# Fitting a minibinder to a basic face of ribosomal protein L22

A surface crowded with lysine and arginine poses a chemical problem: these side chains are flexible, charged and comfortable in water, so a binder must compensate for the water it displaces. Here they lie alongside tyrosine rings on the target, ribosomal protein L22 from Marasmiineae. The binder is an 80-residue minibinder with three helices. All structures and binding outcomes described here are computed, not measured.

Target sequence: MVRYATRISKTITKSTPAPGKQSHSKPLHKFIIDYSIPLAYKVFDADLYEKFLHDYIKVDEKPGQLGDSVKIVRDAKSDKITIATTIHFSKRYLKYLTKKFLKKQGTRGGVRVISIAKDTYQLRFRKGMMDDDEQEEEDD

Starting binder: QEEYSEEELEEIYEDAEDVVDIMYDFYEIYGSPKTALDIFEEMKKDLYDFLDIDEDEEAFKEAEEYLDENLEEFLEIINQ

Computed backbone of the complex, before any changes:
């Protein structure tokens, strides 16, 4: 019925040079996860999330060994966590890890990870899980 | 008995796409086929745990086919 599966073959079809030993100055990357919404409803544990990211992020194929490559900084005043890296890092990988955390906490079915900016994700409730007031459905 | 919401279907396909995309991201970042394949297998296993639907559902089968096809394509690319 729905065919969402055809995109990937286009991104790799050209002959790509083998990855070299390109040792350039690595740019600093910064990614932000805003967990304020589920935290306000007390369905998010920021301490546990911070520990989860520390334990599960892989650097050089090894989880939990962040060293100087990845720093995790939590701002409890703004309810955001920042992942600052001195290495290349995939934003999609951060989304995946966040979904994995939500699943382990039993909240994945109610909380979504939404990209709201180039470097930022925000956790939001699914439509049917909020204190919605509008589309209750009645129009069916 | 299969009332799949459009949102649930899109989420299944999005998750499968992310598994493949992250595999390619890891390959580009680390330059290692092994690293890319390792994360692919880990995420594929997690994807099955994420999906709380019957394995007989068509969307689950489509996602599985998508993962298998893209893995085969990746393997052909790295065996050049």
């Amino acid at each position: 019925m729905v065919r969402y599966a055809t995109r990937i073959s286009k991104t790799i079809t050209k002959s790509t040079p083998a990855p070299g030993k390109q040792s350039h100055s690595k740019p600093l990357h910064k990614f932000i996860i805003d967990y304020s919404i589920p935290l306000a409803y007390k369905v998010f544990d920021a301490d546990l999330y911070e520990k989860f990211l520390h334990d599960y992020i892989k650097v050089d194929e090894k989880p939990g060994q962040l060293g100087d490559s990845v720093k995790i900084v939590r701002d409890a005043k703004s309810d955001k966590i920042t992942i600052a890296t001195t290495i290349h890092f995939s934003k999609r990988y951060l989304k995946y890890l966040t979904k994995k955390f939500l699943k382990k906490q039993g909240t994945r079915g109610g909380v979504r990870v939404i990209s709201i900016a180039k470097d930022t994700y925000q956790l939001r409730f699914r439509k049917g899980m909020m204190d919605d007031d509008e589309q209750e459905e009645e129009d069916d | 008995q299969e009332e799949y919401s459009e949102e649930e279907l899109e989420e299944i396909y999005e998750d499968a796409e992310d598994v493949v995309d992250i595999m390619y991201d890891f390959y580009e970042i680390y330059g290692s086929p092994k690293t890319a394949l390792d994360i692919f297998e880990e995420m594929k296993k997690d994807l099955y745990d994420f999906l709380d639907i019957d394995e007989d559902e068509e969307a689950f089968k489509e996602a599985e086919e998508y993962l298998d096809e893209n893995l085969e394509e990746f393997l052909e690319i790295i065996n050049q």

Every substitution is in the binder. Each mutant is built from the best design so far and compared with it, and substitutions carry forward only where stated.

## Ala63→Ile

Ala63, in helix 3, makes no lasting contact with the target. Is the Ala63→Ile mutant expected to bind less well?

No, comparable binding is expected. Ile63 also stays off the target. In a shifted pose, binder Tyr30 gains a hydrogen bond to the backbone of target Lys58, while binder Phe50 leaves target Tyr96 and Lys100, changes that may cancel.

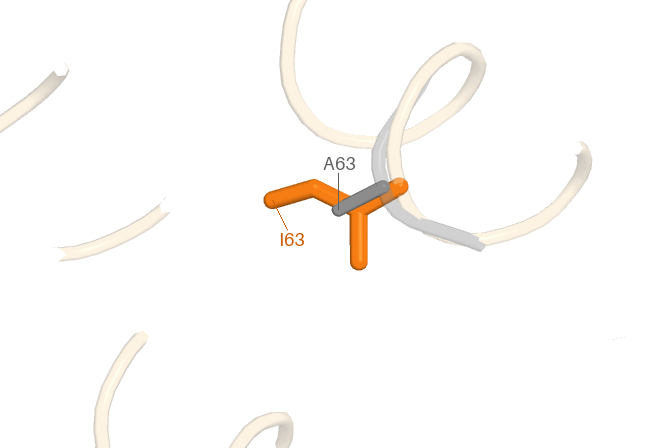
Ala63→Ile, with the old binder overlaid on the new pose, the old side chain gray and the new orange; target residues, blue elsewhere, are too distant to appear. Throughout, dashed lines are the polar contacts of just the one model drawn; a bond that most other predictions lack is treated as absent in the text.

## Asp15→Trp, Val20→Trp and Ile22→Leu

In helix 1, Asp15 forms salt bridges with target Lys99 and Arg108, Ile22 rests against target Arg92 and Tyr93, and Val20 has no regular partner. True or false: these substitutions boost predicted affinity?

False; predicted affinity falls sharply, and no reliable complex emerges. Lost charge pairing and added bulk are both plausible causes.

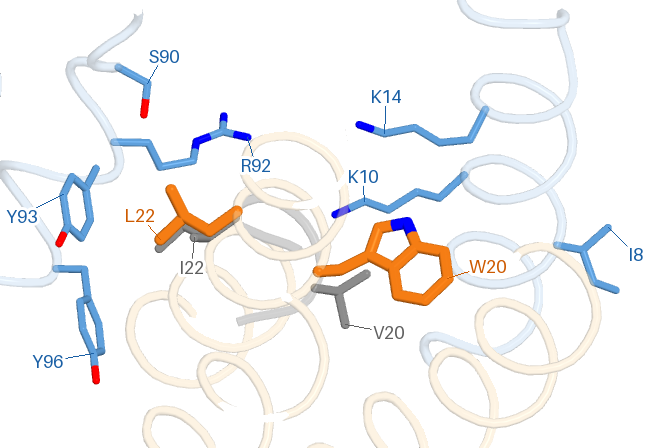
Ile22→Leu and Val20→Trp, with target residues including Ile8, Arg92, Tyr93 and Tyr96.

## Ile22→Ser, Tyr24→Gln and Phe26→Trp

Along helix 1, Ile22 meets target Arg92 and Tyr93, Tyr24 meets target Ile12, and Phe26 also leans on Tyr93. Is replacing them this way beneficial, detrimental or neutral?

Strongly detrimental, in the prediction. The binder has no dependable placement. Serine and glutamine offer less nonpolar surface, and tryptophan may not fit where phenylalanine does.

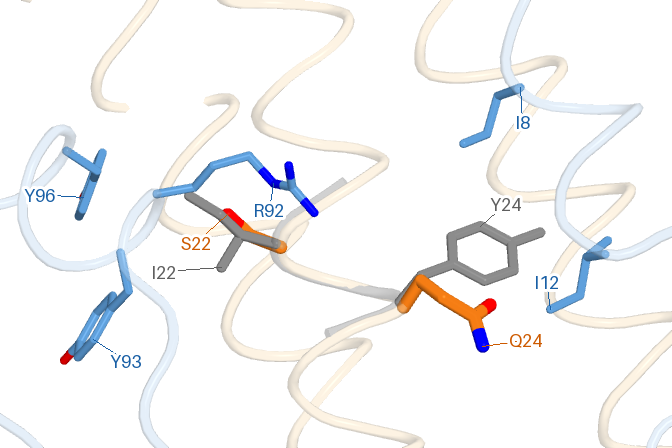
Ile22→Ser and Tyr24→Gln overlaid on the earlier pose, with target Ile8, Ile12, Arg92, Tyr93 and Tyr96.

## Tyr66→Asp

Tyr66, in helix 3, only grazes target Ile8. What does Tyr66→Asp do to computed affinity?

Nothing meaningful; predicted affinity holds steady. Asp66 brushes target Tyr4, and as the pose moves, binder Glu17 pairs with target Arg3 and binder Tyr24 reaches target Thr11. The ring at this peripheral position appears dispensable.

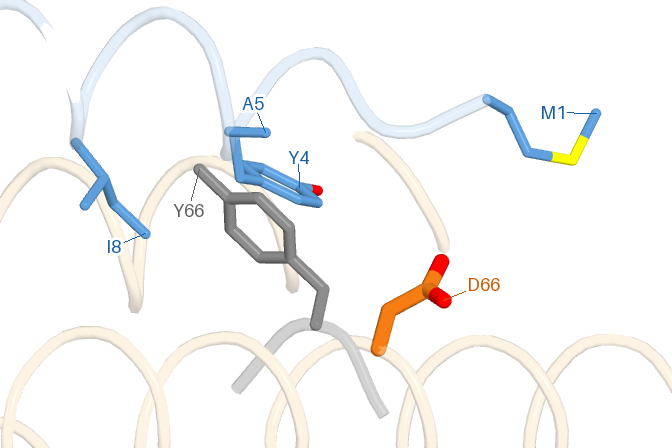
Tyr66→Asp, with target Met1, Tyr4, Ala5 and Ile8.

## Asp15→Asn, Ile22→Tyr and Phe50→Lys

Asp15 pairs with target Lys99 and Arg108, and Ile22 touches target Arg92 and Tyr93. Phe50, in helix 2, lies against target Tyr96, Lys99, Lys100 and Lys103. How would you describe this mutant's impact on binding?

Very negative, the prediction suggests. No trustworthy arrangement is found. Removing an acid and placing lysine among the target's lysines probably spoils the charge match, though the larger Tyr22 may contribute.

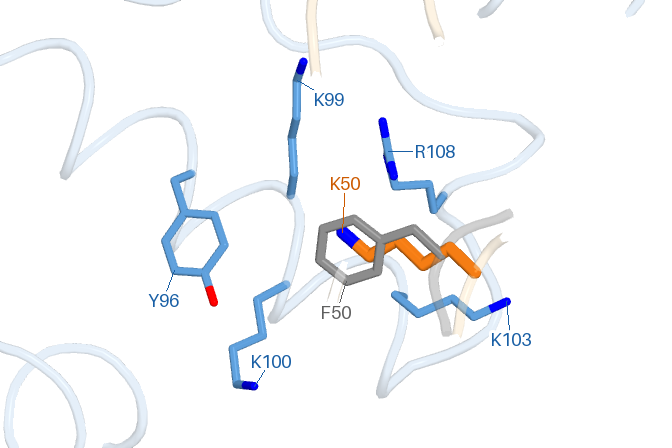
Phe50→Lys overlaid on the earlier pose, with target Tyr96, Lys99, Lys100, Lys103 and Arg108.

## Glu14→Gln, Glu42→Lys and Tyr66→Arg

Glu14 in helix 1 pairs with target Lys95, Glu42 in helix 2 pairs with target Lys58, and Tyr66 skims target Ile8. Is this mutant predicted to bind less or more avidly than the best design so far?

Far less avidly, as modelled, and its position is uncertain. Each substitution makes the binder less negative, which likely weakens attraction to this basic surface.

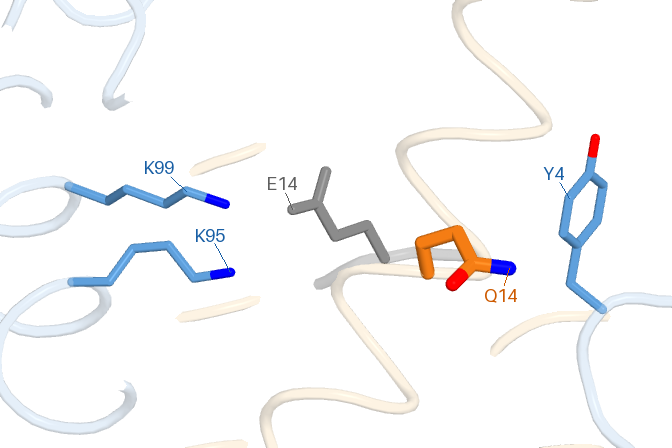
Glu14→Gln overlaid on the earlier pose, with target Tyr4, Lys95 and Lys99.

## Asp46→Thr and Glu73→Leu

Asp46, in helix 2, hydrogen-bonds to target Tyr96 and forms a salt bridge with target Lys100. Glu73, in helix 3, just reaches target Ser9 and Ile12. Should we expect this mutant to bind less well?

Yes, its predicted binding is much weaker, with no well-defined complex. Threonine cannot replace the aspartate's charge, a likely cost, although neither substitution is tested alone.

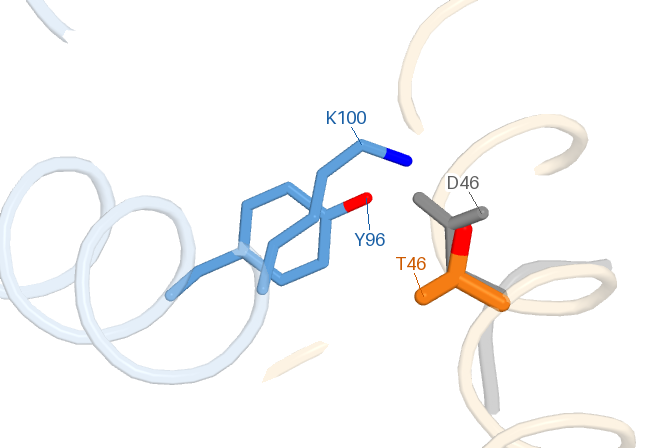
Asp46→Thr overlaid on the earlier pose, with target Tyr96 and Lys100.

## Glu8→Ala and Glu42→Pro

Glu8, in helix 1, lightly touches target Arg126, while Glu42 pairs with target Lys58. True or false: this mutant gains predicted affinity?

False; computed affinity drops steeply, and the docking is unresolved. Both substitutions remove acids, and proline, lacking a backbone amide hydrogen, may also distort helix 2.

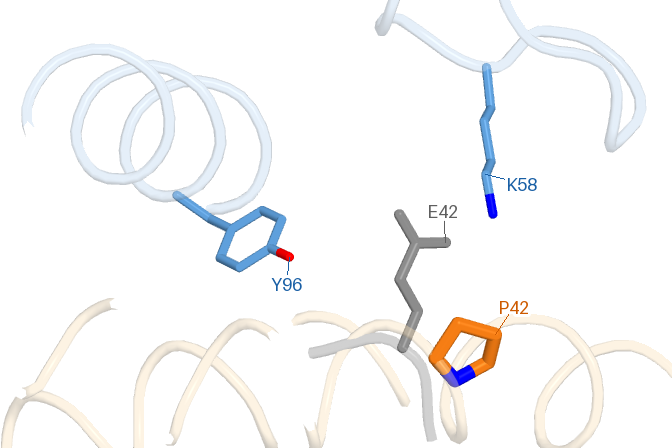
Glu42→Pro overlaid on the earlier pose, with target Lys58 and Tyr96.

## Glu3→Tyr, Asp21→Glu and Ala63→Ile

Asp21, in helix 1, rests against target Arg92. Neither Glu3, in a loop, nor Ala63 engages the target. Which label fits: beneficial, detrimental or neutral?

Beneficial, by prediction, and all three substitutions carry forward. Glu21 still meets target Arg92, while Tyr3 and Ile63 find no partner. The pose shifts, loosening the packing of binder Asp25 with target Ser90 and of binder Phe50 with target Tyr96 and Lys100. These contacts do not explain the gain, and Ala63→Ile alone is neutral.

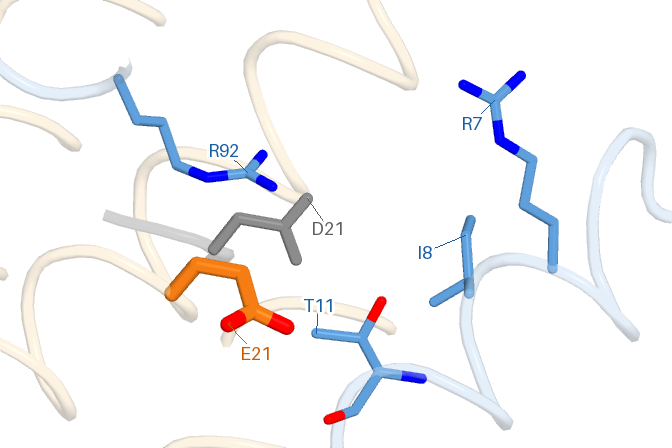
Asp21→Glu, with target Arg7, Ile8, Thr11 and Arg92.

## Ile78→Ser

Ile78, late in helix 3, has no persistent contact with the target. What does Ile78→Ser do to modelled affinity?

It raises predicted affinity, and this mutant becomes the best design so far. The pose moves, but Ser78 also stays clear of the target, so the contacts offer no explanation.

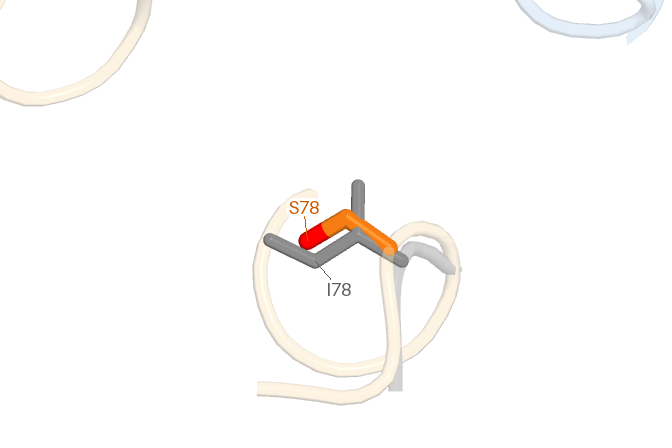
Ile78→Ser, with the old binder overlaid on the new pose and no target residue near enough to draw.

## Ile22→Val and Glu69→His

Ile22 sits against target Arg92 and Tyr93, while Glu69, in helix 3, lacks a regular partner. What impact on binding would you expect?

Positive, according to the prediction, and both substitutions are kept. Val22 retains the same partners, and binder Asp25 settles back against target Ser90. A slightly smaller nonpolar side chain may let helix 1 seat better, but a contribution from His69 cannot be excluded.

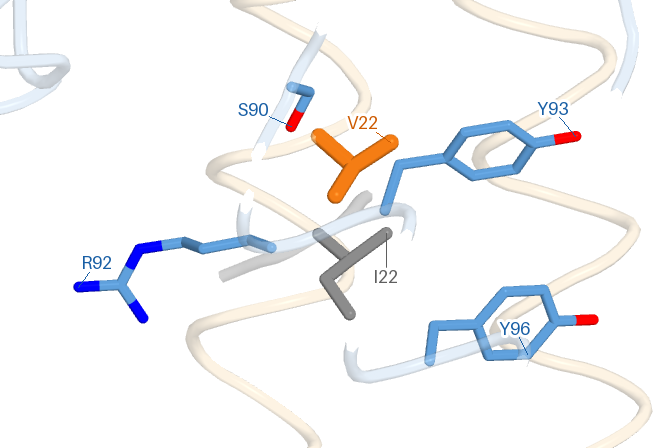
Ile22→Val, with target Ser90, Arg92, Tyr93 and Tyr96.

## Glu17→Asp and Asp46→Asn

Glu17, in helix 1, has no stable target partner; Asp46 hydrogen-bonds to target Tyr96 and pairs with target Lys100. Is this mutant expected to bind less well than the best design so far?

Yes, its predicted binding is far weaker. Asn46 still touches Tyr96 but loses both the hydrogen bond and the salt bridge. New bridges, from binder Asp17 to target Arg92 and binder Glu11 to target Arg108, apparently cannot compensate. Together with the Thr46 mutant, this suggests that the carboxylate matters.

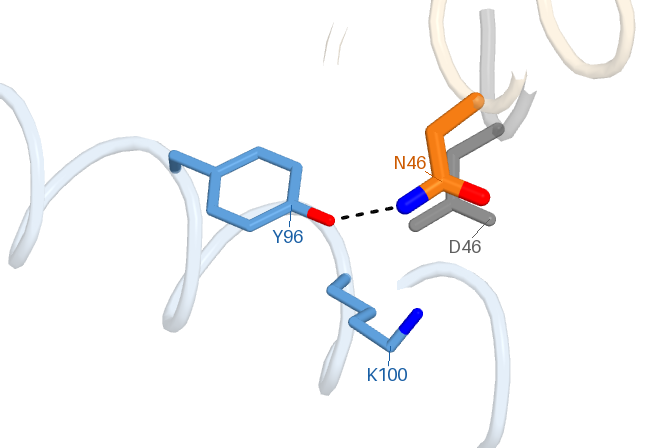
Asp46→Asn, with target Tyr96 and Lys100.

## Phe26→Arg and Glu65→Ala

Phe26 lies against target Tyr93, and Glu65, in helix 3, makes no sustained contact. True or false: these substitutions strengthen predicted binding?

False; modelled affinity goes down sharply. Arg26 only skims target Lys58 and Tyr93, and binder Asp25 loses its hold on target Ser90, though binder Asp15 gains packing against target Lys99. Trading an aromatic contact for a positive charge beside a lysine is the likelier cause.

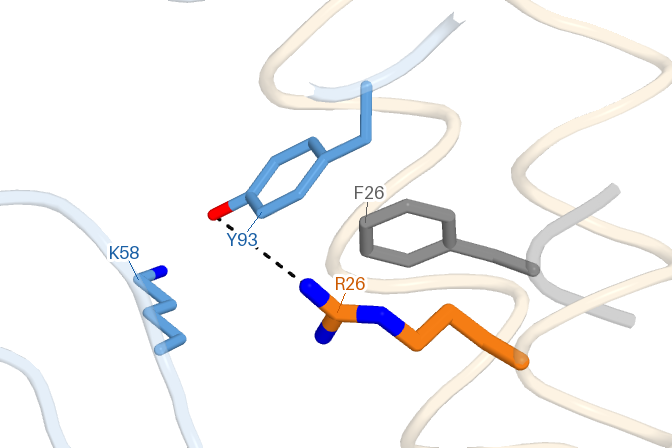
Phe26→Arg, with target Lys58 and Tyr93.

## Glu21→Thr and Glu65→Trp

Glu21 leans on target Arg92, while Glu65 has no consistent partner. Is this pair of substitutions beneficial, detrimental or neutral?

Neutral, as computed. Thr21 keeps the contact with Arg92, and Trp65 meets target Tyr4 in an adjusted pose. Position 21 may not need a charge, unless the new aromatic contact masks a loss.

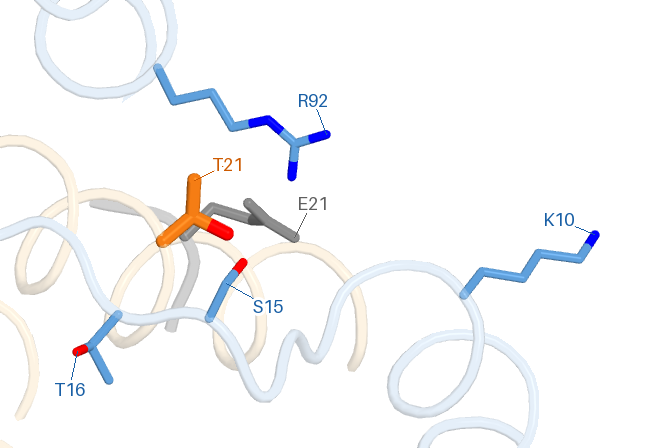
Glu21→Thr, with target Lys10, Ser15, Thr16 and Arg92.

## Val22→Arg, Glu42→His and Asp46→Asn

Val22 contacts target Arg92 and Tyr93, Glu42 pairs with target Lys58, and Asp46 holds target Tyr96 and Lys100. What do these substitutions do to computed affinity?

They greatly lower predicted affinity, leaving no credible binding geometry. Helix 2 loses acids while a long cation replaces valine beside target Arg92, and either could be damaging.

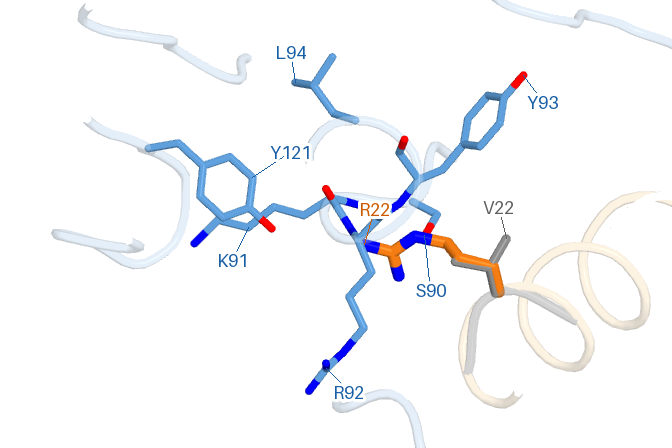
Val22→Arg overlaid on the earlier pose, with target residues including Ser90, Lys91, Arg92 and Tyr93.

## Glu11→Trp, Glu17→Lys and Phe26→Ser

In helix 1, Glu11 now bridges target Lys99 and Arg126, Glu17 has no settled partner, and Phe26 meets target Tyr93. How would you describe the impact on binding?

Strongly negative, by prediction. Trp11 exchanges the salt bridges for contact with target Arg112, and neither Lys17 nor Ser26 engages the target. Binder Glu21 gains a bridge to target Arg92, but binder Tyr30 and Asp49 release target Asp60 and Lys103, respectively. Lost charge pairing and lost ring packing probably share the blame.

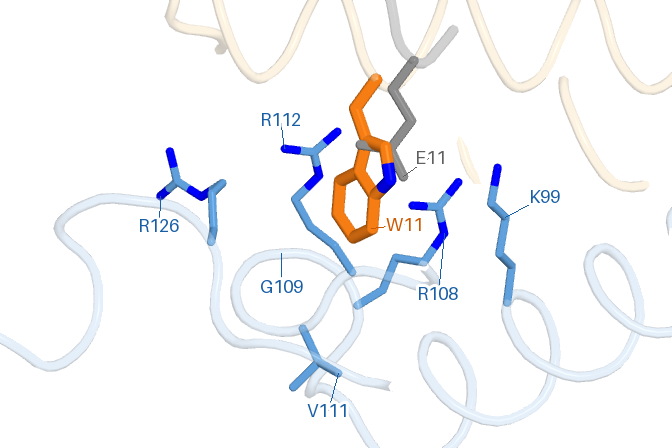
Glu11→Trp, with target residues including Lys99, Arg108, Arg112 and Arg126.

## Phe50→Met and Glu73→Gln

Phe50 now rests against target Lys103 and Arg108, and Glu73 brushes target Ile8. Can you tell whether this mutant is predicted to bind less or more avidly?

About equally avidly, as modelled. Met50 keeps only Arg108, Gln73 still brushes Ile8, and binder Asp49 loses its backbone hydrogen bond with target Lys103. Another sizeable nonpolar side chain seems able to stand in for the ring.

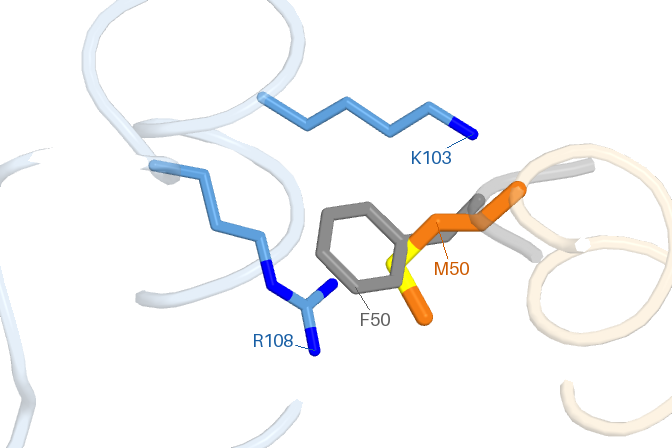
Phe50→Met, with target Lys103 and Arg108.

## Glu21→Asp, Phe26→Lys and Asn79→Glu

Glu21 touches target Arg92, Phe26 touches target Tyr93, and Asn79, in a loop, has no lasting contact. Should we expect this mutant to bind less well?

Yes, its computed binding is much weaker. Asp21 forms salt bridges with target Lys10 and Arg92, but Lys26 hardly reaches Tyr93, and binder Asp25 lets go of target Ser90. The resemblance to the Arg26 mutant points to position 26, without isolating it.

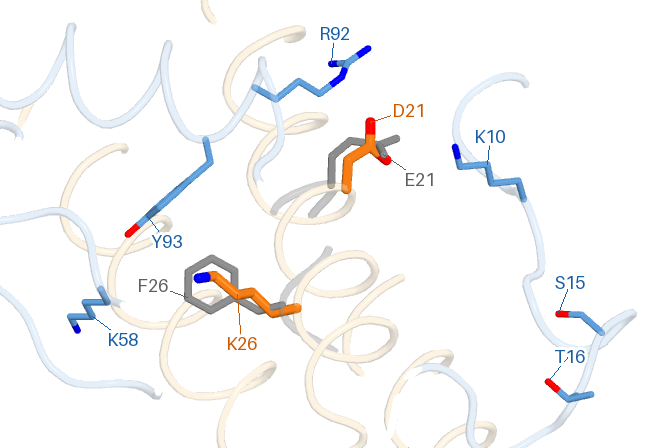
Glu21→Asp and Phe26→Lys, with target residues including Lys10, Lys58, Arg92 and Tyr93.

## What this target wants from a binder

The best design overall carries Glu3→Tyr, Asp21→Glu, Ile22→Val, Ala63→Ile, Glu69→His and Ile78→Ser. It is predicted to bind far better than the start, through a confidently modelled interface, although direct contacts explain little of that gain.

Final binder: QEYYSEEELEEIYEDAEDVVEVMYDFYEIYGSPKTALDIFEEMKKDLYDFLDIDEDEEAFKEIEEYLDHNLEEFLEISNQ

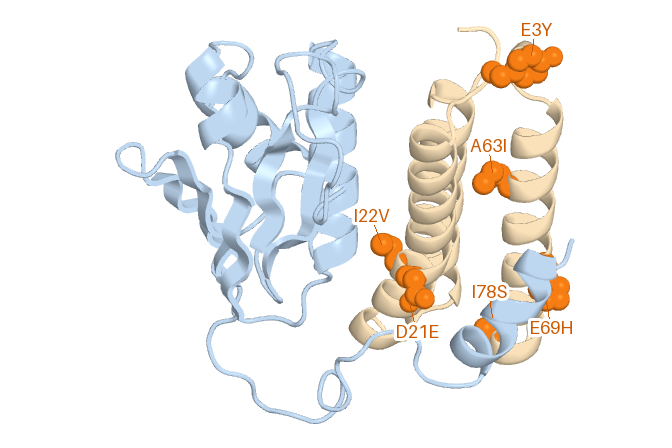
The final complex, with the target pale blue, the binder pale orange and side chains that differ from the start as orange spheres.

The predictions favor acids along helices 1 and 2. Binder Glu11, Asp15 and Asp18 serve the basic patch formed by target Arg92, Lys95, Lys99, Arg108 and Arg126. Binder Glu42 pairs with target Lys58, and binder Asp46 engages target Tyr96 and Lys100. Binder Asp25, Tyr30 and Thr35 add hydrogen bonds to target Ser90, Asp60 and Glu61, respectively.

Among these polar groups, the predictions favor nonpolar side chains over target Tyr93 and Tyr96: a compact valine at binder position 22 and phenylalanine at 26, supported by Ile39 and Met43. Binder position 50 appears to accept phenylalanine or methionine, and position 21 glutamate or threonine.

They disfavor removing the interface acids, replacing Phe26, or putting positive charges at binder positions 22, 26, 42 or 50. These warnings come from mutants with several substitutions, so the recurring patterns deserve more weight than any single attribution.